Mutations in a nanobody designed against cytochrome c

The target was cytochrome c from Hyphomicrobiales: MRRFLLSLSTLAIIAGVAHAGPVEDREALMKERGRLMGELGKMAKGEVAFDAAATLAALQTLQANAEKGLDVDGLWPAGSQGDTEASPKIWEDNAGFKAESEKYKSVVDAAVASAPADVAGLQAAMGSMGQECAACHQTYRVKK

The starting nanobody, numbered sequentially along the chain rather than by an antibody scheme, was: EVQLVESGGGLVQAGGSLRLSCVASGITVSDSLLAWYRQPPGNERDWVATIFGTYINYADSVKGRFTVSRDNAKNTLYLQMNSLEPEDTATYYCWDFWDFIWGQGTLVTVSS

The two are predicted to dock like this:
Amino acid sequence: MRRFLLSLSTLAIIAGVAHAGPVEDREALMKERGRLMGELGKMAKGEVAFDAAATLAALQTLQANAEKGLDVDGLWPAGSQGDTEASPKIWEDNAGFKAESEKYKSVVDAAVASAPADVAGLQAAMGSMGQECAACHQTYRVKK
Amino acid sequence: EVQLVESGGGLVQAGGSLRLSCVASGITVSDSLLAWYRQPPGNERDWVATIFGTYINYADSVKGRFTVSRDNAKNTLYLQMNSLEPEDTATYYCWDFWDFIWGQGTLVTVSS
């Protein structure tokens, strides 16, 4: 019995036969992206020494994460908005949201393929991925 | 804590130039992943340019006309806009990736 379900009892019953699947799954994917971008960011900012092997491993994990994110229908099925930060535009412009997800995947693929060998290469990869993070969040995330 | 303050917007004739400034506090511009976005009236925000370290990239619609630069001593990000077109009319925002912070925006109006 999680505080989330109990504190929203007026909402949970209508959505509620829903498993804890799609909302938790997509939130876990976004949390993982943030953690990996933060780890890469420390190297890109010079807070920790650049490590090419660690960089490539983190980018490959982001790549697998991005691949899972392409399952838009499984992660954002109709009716799964609830009171989350997901914008109604995800479902109103579902084709656009899918296109944005594919674009992010392609940017991550290019970052992996570039195999950054120094901080400048890492900064370029992160600049490209960060641009797509911002583009998607601006359109498909509701501000609190 | 972290703040971004845009300025330099105004009314300019087509073909003209403006330089926008984004003064940052709470972060160091030279170490940050920063971007310029713009929001045309009644439309969504569009990406304009990104800068991180030595990496700089531009949207195709502004490439060759707009230039991003920094003044580290003033902790300020700049957007030099040349050969302005009416389609460049928008509120311009700077954005900080690490803190997910936007500035308040500065309005640029390009008249024909």
């Amino acid at each position: 019995m999680r505080r989330f379900l109990l504190s929203l009892s007026t909402l949970a019953i209508i959505a509620g036969v829903a498993h804890a699947g799609p909302v938790e799954d997509r939130e876990a994917l976004m949390k993982e992206r943030g953690r990996l971008m933060g780890e890469l960011g420390k190297m890109a900012k010079g807070e920790v020494a650049f490590d090419a092997a660690a960089t490539l491993a983190a980018l490959q994990t982001l790549q697998a994460n991005a691949e899972k994110g392409l399952d838009v229908d499984g992660l954002w099925p109709a009716g799964s908005q609830g009171d989350t930060e997901a914008s109604p535009k995800i479902w109103e412009d579902n084709a656009g949201f899918k296109a944005e997800s594919e674009k992010y995947k392609s940017v991550v693929d290019a970052a992996v393929a570039s195999a950054p060998a120094d901080v400048a290469g890492l900064q370029a990869a992160m600049g490209s991925m960060g641009q797509e993070c911002a583009a998607c969040h601006q359109t498909y995330r509701v501000k609190k | 804590e972290v703040q971004l303050v845009e300025s330099g917007g105004g009314l300019v004739q087509a073909g003209g130039s403006l330089r926008l400034s984004c003064v940052a506090s709470g972060i160091t511009v030279s170490d940050s992943l920063l971007a310029w976005y713009r929001q045309p009236p009644g439309n969504e925000r569009d990406w304009v340019a990104t800068i991180f370290g030595t990496y700089i990239n531009y949207a195709d619609s502004v490439k060759g006309r707009f230039t991003v630069s920094r003044d580290n001593a003033k902790n300020t990000l700049y957007l030099q806009m040349n050969s302005l077109e009416p389609e460049d009319t928008a509120t311009y925002y700077c954005w900080d990736f690490w803190d997910f912070i936007w500035g308040q925006g500065t309005l640029v109006t390009v008249s024909s």

All structures and effects on binding described here came from computation, not from measurement.

The first step made Leu33Gln + Asn57Ser + Phe97Leu + Phe100Leu in the binder. Leu33 in CDR1 had rested on the target's Gly127, and Asn57 in CDR2 had grazed Gln131. In CDR3, Phe97 had covered target residues Met37, Gly130 and Cys133, while Phe100 lay against His137. The variant ranked worse, and the starting design remained the parent sequence. Gln33 formed a hydrogen bond to the backbone of Gly127, but Leu97 held only Gly130, and Leu100 scarcely reached the target. Lost aromatic packing may have outweighed the new bond, although no single mutation could be blamed.

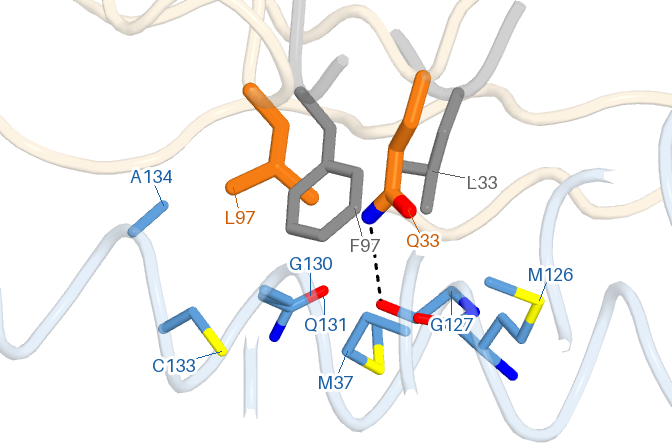
Phe97Leu and Leu33Gln are shown with old side chains in gray, new ones in orange, and target residues, including Met37, Gly127, Gly130 and Cys133, in blue. These views use one predicted model apiece and draw its polar contacts as dashes; only those that persist from model to model count as bonds in the text.

Leu33Phe enlarged the binder side chain lying over Gly127, in a target helix. Predicted binding was essentially unchanged, and leucine stayed. The ring spread onto the target's Met126 and Gly130 as well, but elsewhere the binder lost the salt bridge from Glu44 to Lys89 and the packing of Arg45 against Gln138 and Trp95 against Ala134. Gains and losses may have cancelled.

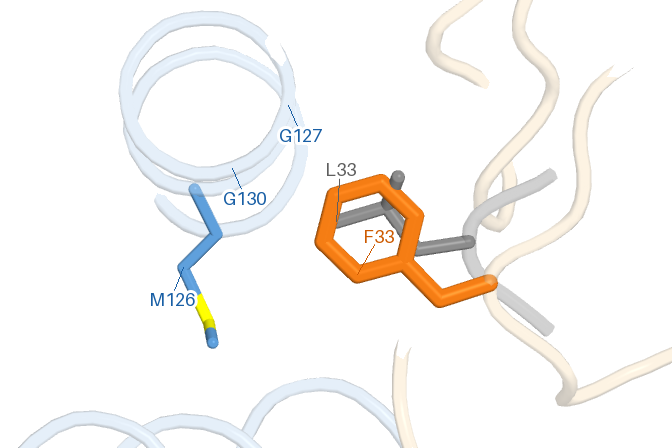
Leu33Phe is shown beside target residues Met126, Gly127 and Gly130.

Phe52His altered the CDR2 ring that sat against the target's Ala44, Gln123 and Met126. This mutation was computed to be highly unfavorable and was dropped. The variant could not be placed reliably on the target, so its contacts were unknown. Histidine is smaller and more polar than phenylalanine, and probably suited this largely nonpolar patch less well.

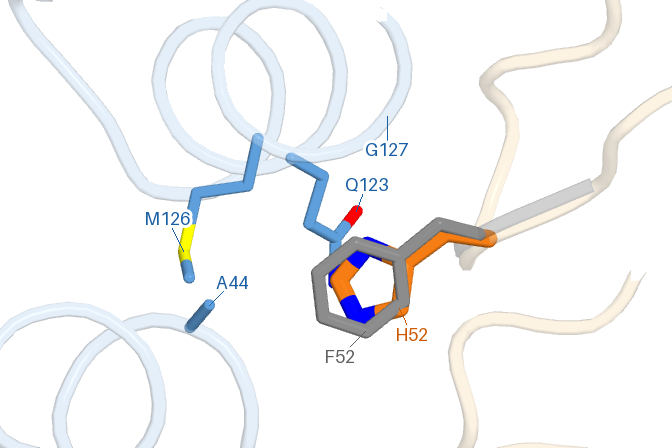
Phe52His is laid onto the earlier design's pose, near target residues Ala44, Gln123 and Met126.

The next step combined Asp31Asn + Thr50Tyr + Asn57Ser + Phe100Val. Binder residue Asp31 had only brushed the target's Lys45, Thr50 had skimmed Gly127 and Gln131, and Asn57 had just reached Gln131, whereas Phe100 leaned on His137. The combination ranked better and became the parent sequence. Asn31 lay against Lys45 and hydrogen-bonded to its backbone. Tyr50 packed against Gln131, which also formed hydrogen bonds with the binder's Ser57 and unchanged Tyr55. Val100 hardly met the target's Lys143, and the binder gave up the Glu44 salt bridge, the Arg45 packing and a backbone hydrogen bond from Thr54 to Gln123. Closer engagement of Lys45 and Gln131 plausibly repaid those losses, though the credit could not be divided.

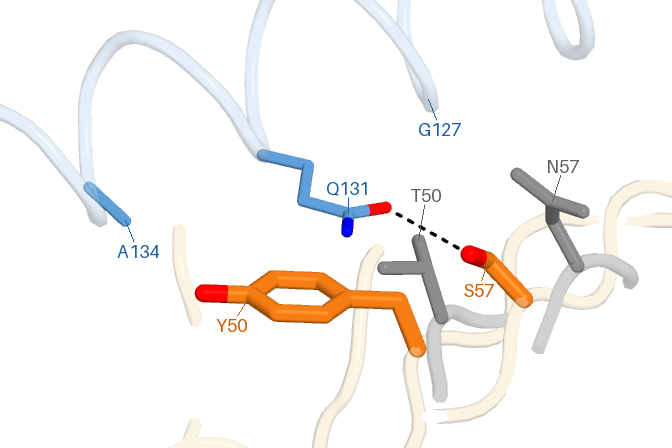
Thr50Tyr and Asn57Ser appear with target residues Gly127, Gln131 and Ala134.

Asn31Asp + Leu33Met + Phe52Leu + Ser57Val followed. In the parent sequence, Asn31 and Ser57 hydrogen-bonded to the target's Lys45 and Gln131, Leu33 lay loosely near Gly127, and Phe52 covered Ala44, Gln123, Met126 and Gly127. Predicted binding was far weaker, and the set was discarded. No dependable model of the complex emerged. Loss of the ring, disruption of the hydrogen bonds or both could have been responsible.

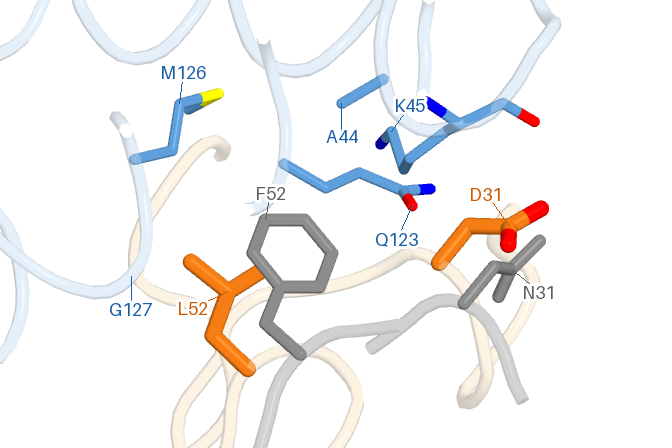
Phe52Leu and Asn31Asp are drawn with target residues including Ala44, Lys45 and Met126.

Phe52Tyr + Trp95Val added a hydroxyl to the binder ring beside the target's Ala44 and Met126, and shortened the CDR3 residue resting on Ala134. The pair ranked far worse and was not kept. Its position on the target was uncertain. Valine may have been too short to replace tryptophan, but this step alone could not separate the two mutations.

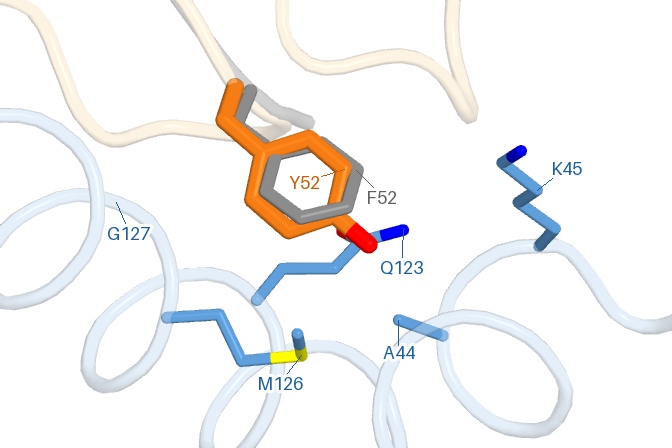
Phe52Tyr is shown among target residues Ala44, Lys45, Gln123, Met126 and Gly127.

In Leu33Val + Tyr50Trp, the outgoing leucine had lightly touched the target's Met126, Gly127 and Gly130, and the tyrosine had pressed against Gln131. Together the mutations were predicted to diminish binding sharply, so the parent sequence stood. There was no trustworthy bound structure to inspect. A shorter, branched residue at one site and a bulkier ring at the other might have spoiled the fit along the target helix.

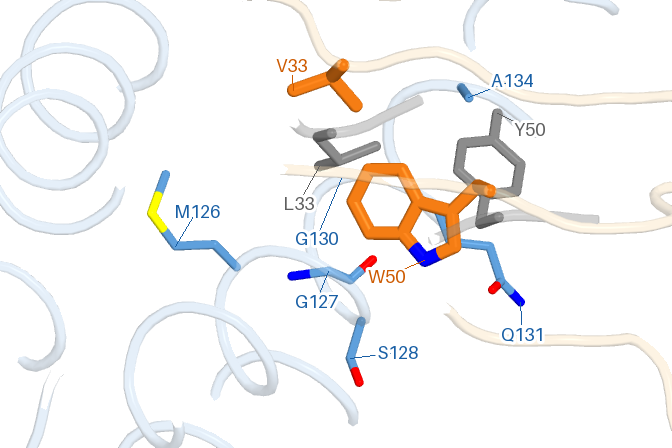
Tyr50Trp and Leu33Val appear near target residues including Gly127, Gly130 and Gln131.

Asn31Asp + Tyr50Leu + Tyr55Ser + Ser57Asn changed the binder's partner for target Lys45 and three residues gathered around Gln131. Of these, Tyr55 had also lain across the target's Ala124, Gly127 and Ser128. The result was computed to be strongly unfavorable and was set aside. The binding arrangement was unresolved, but removing both tyrosines would be expected to strip much of the surface that CDR2 offered to the helix.

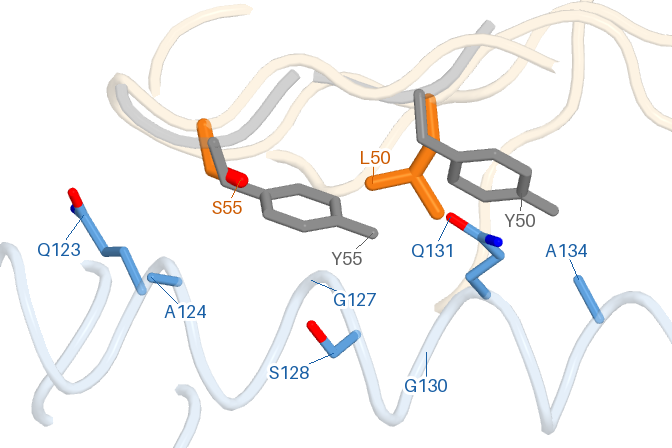
Tyr55Ser and Tyr50Leu are shown with target residues including Ala124, Gly127, Ser128 and Gln131.

Val100Glu replaced a CDR3 side chain that made only glancing contact with the target's Lys143. It was predicted to boost binding and entered the parent sequence. Glu100 formed salt bridges with Arg141 and Lys143, in a loop near the target's C terminus. Because the mutation was made alone, the gain could be assigned to it. The likely reason was that glutamate had both the reach and the negative charge to engage these basic residues.

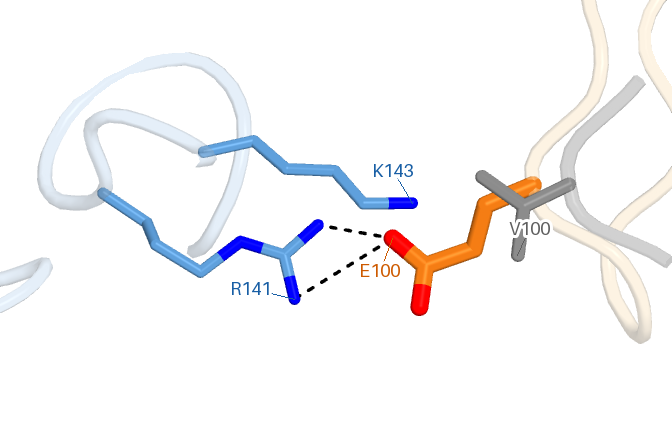
Val100Glu is drawn beside target residues Arg141 and Lys143.

Tyr50Asp + Ser57Arg placed charges in CDR2, where Tyr50 packed against the target's Gln131 and Ser57 by then only grazed it. This variant ranked far worse and was abandoned. Arg57 hydrogen-bonded to Gln131 and the backbone of Gly127, but Asp50 made little contact, and the binder's Asn31 and Tyr55 lost their hydrogen bonds to the target. The arginine apparently could not make up for those bonds and the missing ring.

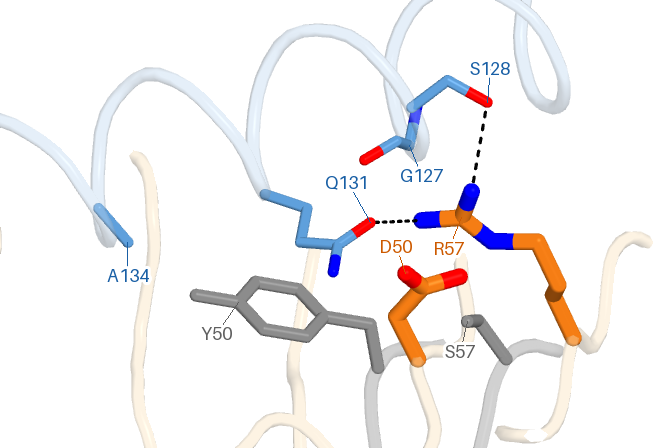
Ser57Arg and Tyr50Asp appear with target residues Gly127, Ser128, Gln131 and Ala134.

Ser30Asp changed a CDR1 residue that had no persistent contact with the target. The effect was computed to be neutral, and serine was retained. Aspartate likewise found no steady partner, which suggested that added negative charge did little unless it met a basic side chain.

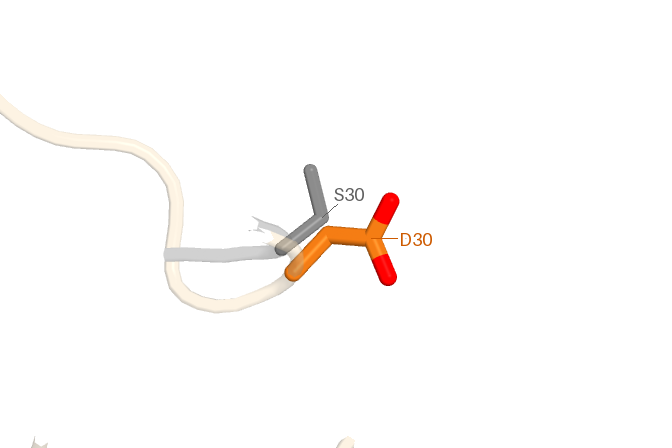
Ser30Asp is shown with no target residue close enough to be drawn.

The next step was Leu33Val + Phe52Tyr. At this stage the binder's Leu33 rested on target Gly127, and Phe52 contacted Ala44, Lys45, Gln123 and Met126. Predicted binding was much weaker, and neither mutation was adopted. The complex could not be modelled with confidence. Each mutation had appeared earlier in a poorly ranked pair, so either remained a possible cause.

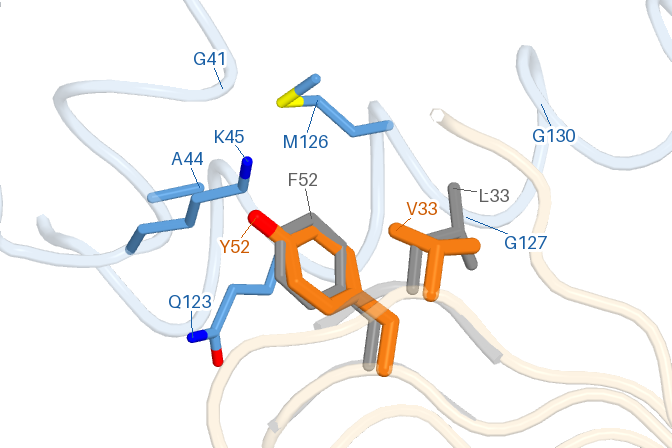
Phe52Tyr and Leu33Val are drawn with target residues including Ala44, Met126, Gly127 and Gly130.

Phe52Asn put a small amide in place of the binder ring spanning the target's Ala44, Lys45, Gln123 and Met126. It ranked far worse, and phenylalanine stayed. As with histidine, no reliable placement was found, strengthening the inference that this patch needed a large, mostly nonpolar side chain.

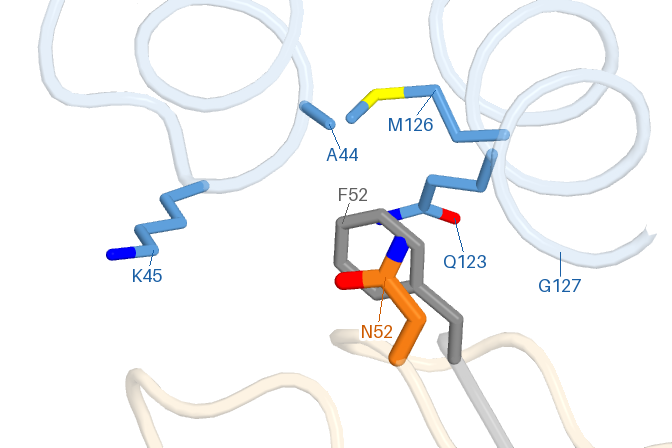
Phe52Asn is shown near target residues including Ala44, Gln123 and Met126.

Phe52Tyr was then made alone, at the same contact with the target's Ala44, Lys45, Gln123 and Met126. The variant ranked about level with the parent sequence, which was retained. Tyr52 kept Ala44, Gln123 and Met126 and touched Gly127 instead of Lys45, so the site seemed to accept a hydroxyl when the six-membered ring remained. This pointed to Leu33Val and Trp95Val as the likely liabilities in the earlier pairs, at least alongside Tyr52.

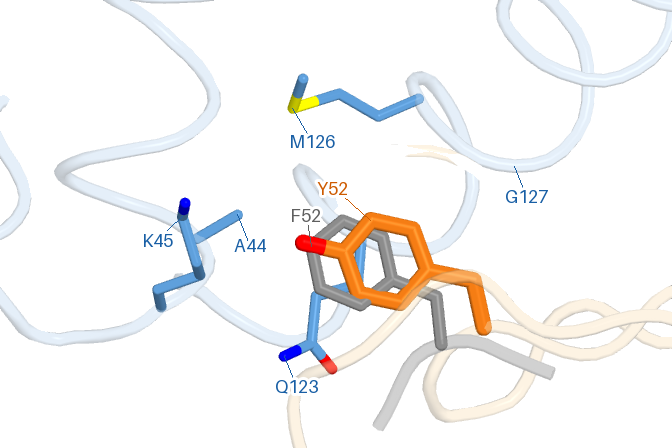
Phe52Tyr appears with target residues Ala44, Lys45, Gln123, Met126 and Gly127.

Tyr55Trp + Ser57Asn changed two CDR2 residues. Tyr55 had covered the target's Ala124 and Gly127 and hydrogen-bonded to Gln131, which Ser57 scarcely reached. Predicted binding was stronger, and both mutations were carried forward. Trp55 lay across Ala124, Gly127 and Ser128, while Asn57 took over hydrogen bonding to Gln131. The pair may have divided the work, with a broad indole covering small helix residues and an amide serving the polar partner, but neither was tested alone.

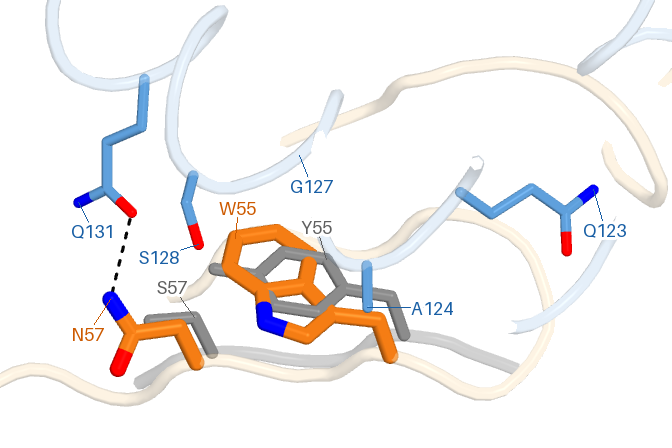
Tyr55Trp and Ser57Asn are shown with target residues including Ala124, Gly127, Ser128 and Gln131.

Tyr50Gln exchanged the binder ring lying against the target's Gln131 for a flexible amide. The mutation was predicted to diminish binding greatly and was rejected. Gln50 still packed against Gln131 and added a hydrogen bond to the backbone of Gly127. The target's Lys45 lost contact with binder Trp98 and met Phe52 instead, and binder Trp102 reached Gln138. These contacts did not explain so large a drop, though the breadth and rigidity of the ring may have mattered.

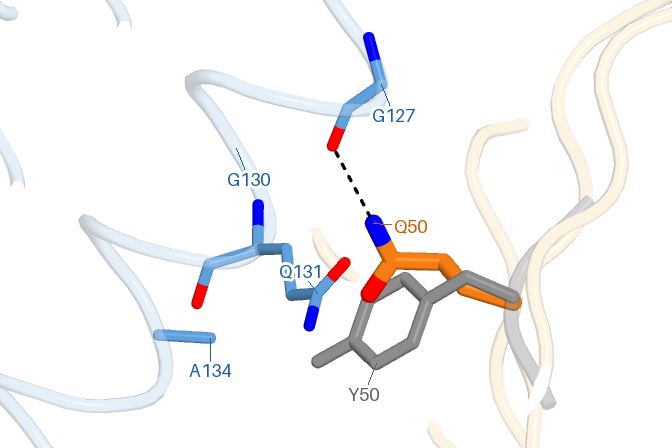
Tyr50Gln is drawn beside target residues Gly127, Gly130, Gln131 and Ala134.

Tyr50Lys + Phe52Arg substituted long, basic side chains for the rings that met the target at Gln131 and at Ala44, Gln123 and Met126. The change was computed to be very unfavorable, leaving the parent sequence in place. No credible bound arrangement resulted. Losing both rings while bringing charge into closely packed sites was a plausible cause.

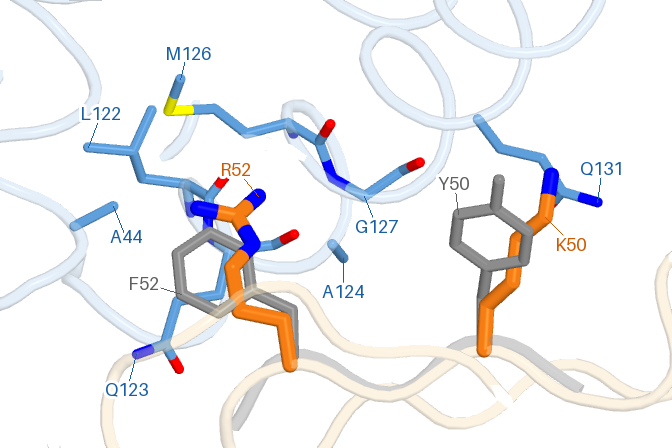
Phe52Arg and Tyr50Lys are laid onto the earlier design's pose, with target residues including Ala44, Gln123, Met126 and Gln131.

Tyr50Thr + Phe52Met replaced the same binder rings, one against the target's Gln131 and the other against Ala44, Gln123 and Met126. The variant ranked worse and was not taken up. Thr50 both touched and hydrogen-bonded to Gln131, while Met52 kept Ala44 and Gln123 but missed Met126. The binder's Leu33 shifted from Gly127 to Gly130, and Trp98 lost Lys45. These uncharged replacements seemed to preserve only part of the fit, although the contacts left unclear why the pair cost less than Tyr50Gln alone.

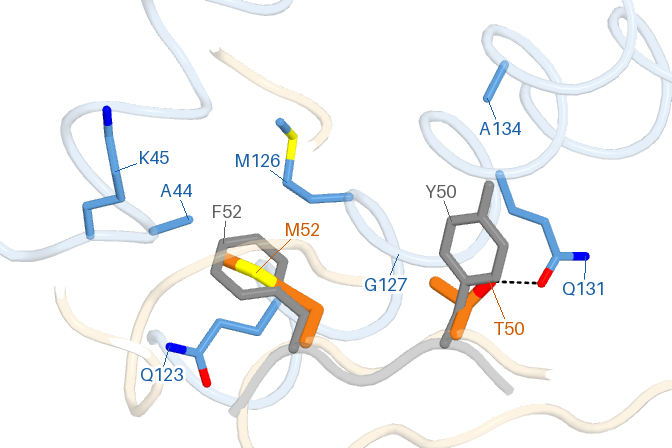
Phe52Met and Tyr50Thr appear with target residues including Ala44, Gln123, Met126 and Gln131.

The best design overall carried Asp31Asn + Thr50Tyr + Tyr55Trp + Phe100Glu, with position 57 back at its original asparagine. It ranked far better than the starting nanobody, and its interface was predicted with confidence.

Its sequence was: EVQLVESGGGLVQAGGSLRLSCVASGITVSNSLLAWYRQPPGNERDWVAYIFGTWINYADSVKGRFTVSRDNAKNTLYLQMNSLEPEDTATYYCWDFWDEIWGQGTLVTVSS

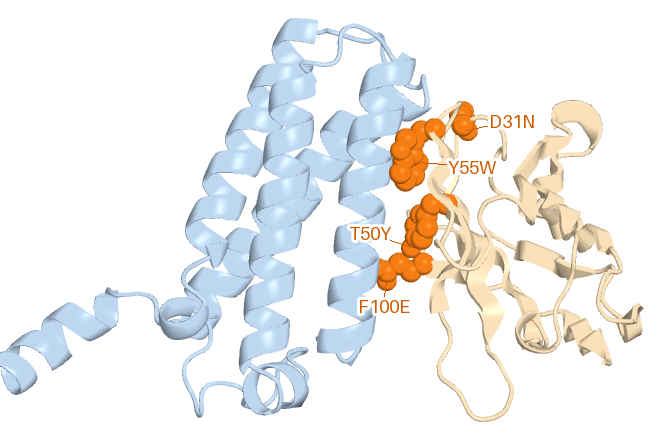
The whole final complex is shown with the target in pale blue, the binder in pale orange, and side chains that differ from the start as orange spheres.

The predictions favored a binder that laid broad aromatic side chains over the target's helices, where glycines and alanines leave room for a close approach. In CDR2, this meant phenylalanine or tyrosine at position 52 against the target's Ala44, Gln123 and Met126, tyrosine at 50 against Gln131, and tryptophan at 55 across Ala124, Gly127 and Ser128. Position 33, over Gly127, accepted leucine or phenylalanine. The best design also kept framework Trp47 on the target's Gln131 and, in CDR3, Trp95 on Ala134, Phe97 on Met37, Gly130 and Cys133, and Trp98 on Met37, Gly41, Lys45 and Met126, though none of these was varied alone.

Around that core, the predictions favored polar groups with definite partners. The clearest was glutamate at binder position 100, facing the target's Arg141 and Lys143. In the model, binder residues Asn31, Asn57 and Tyr37 also hydrogen-bonded to the Lys45 backbone, Gln131 and Gln138, respectively. The predictions weighed against smaller polar residues at 50 and 52 and, on the evidence of combined mutations only, against charges at those sites or valine at 33 or 95. They did not reward a charge with no partner, or a hydrogen bond gained at the price of a well-packed ring.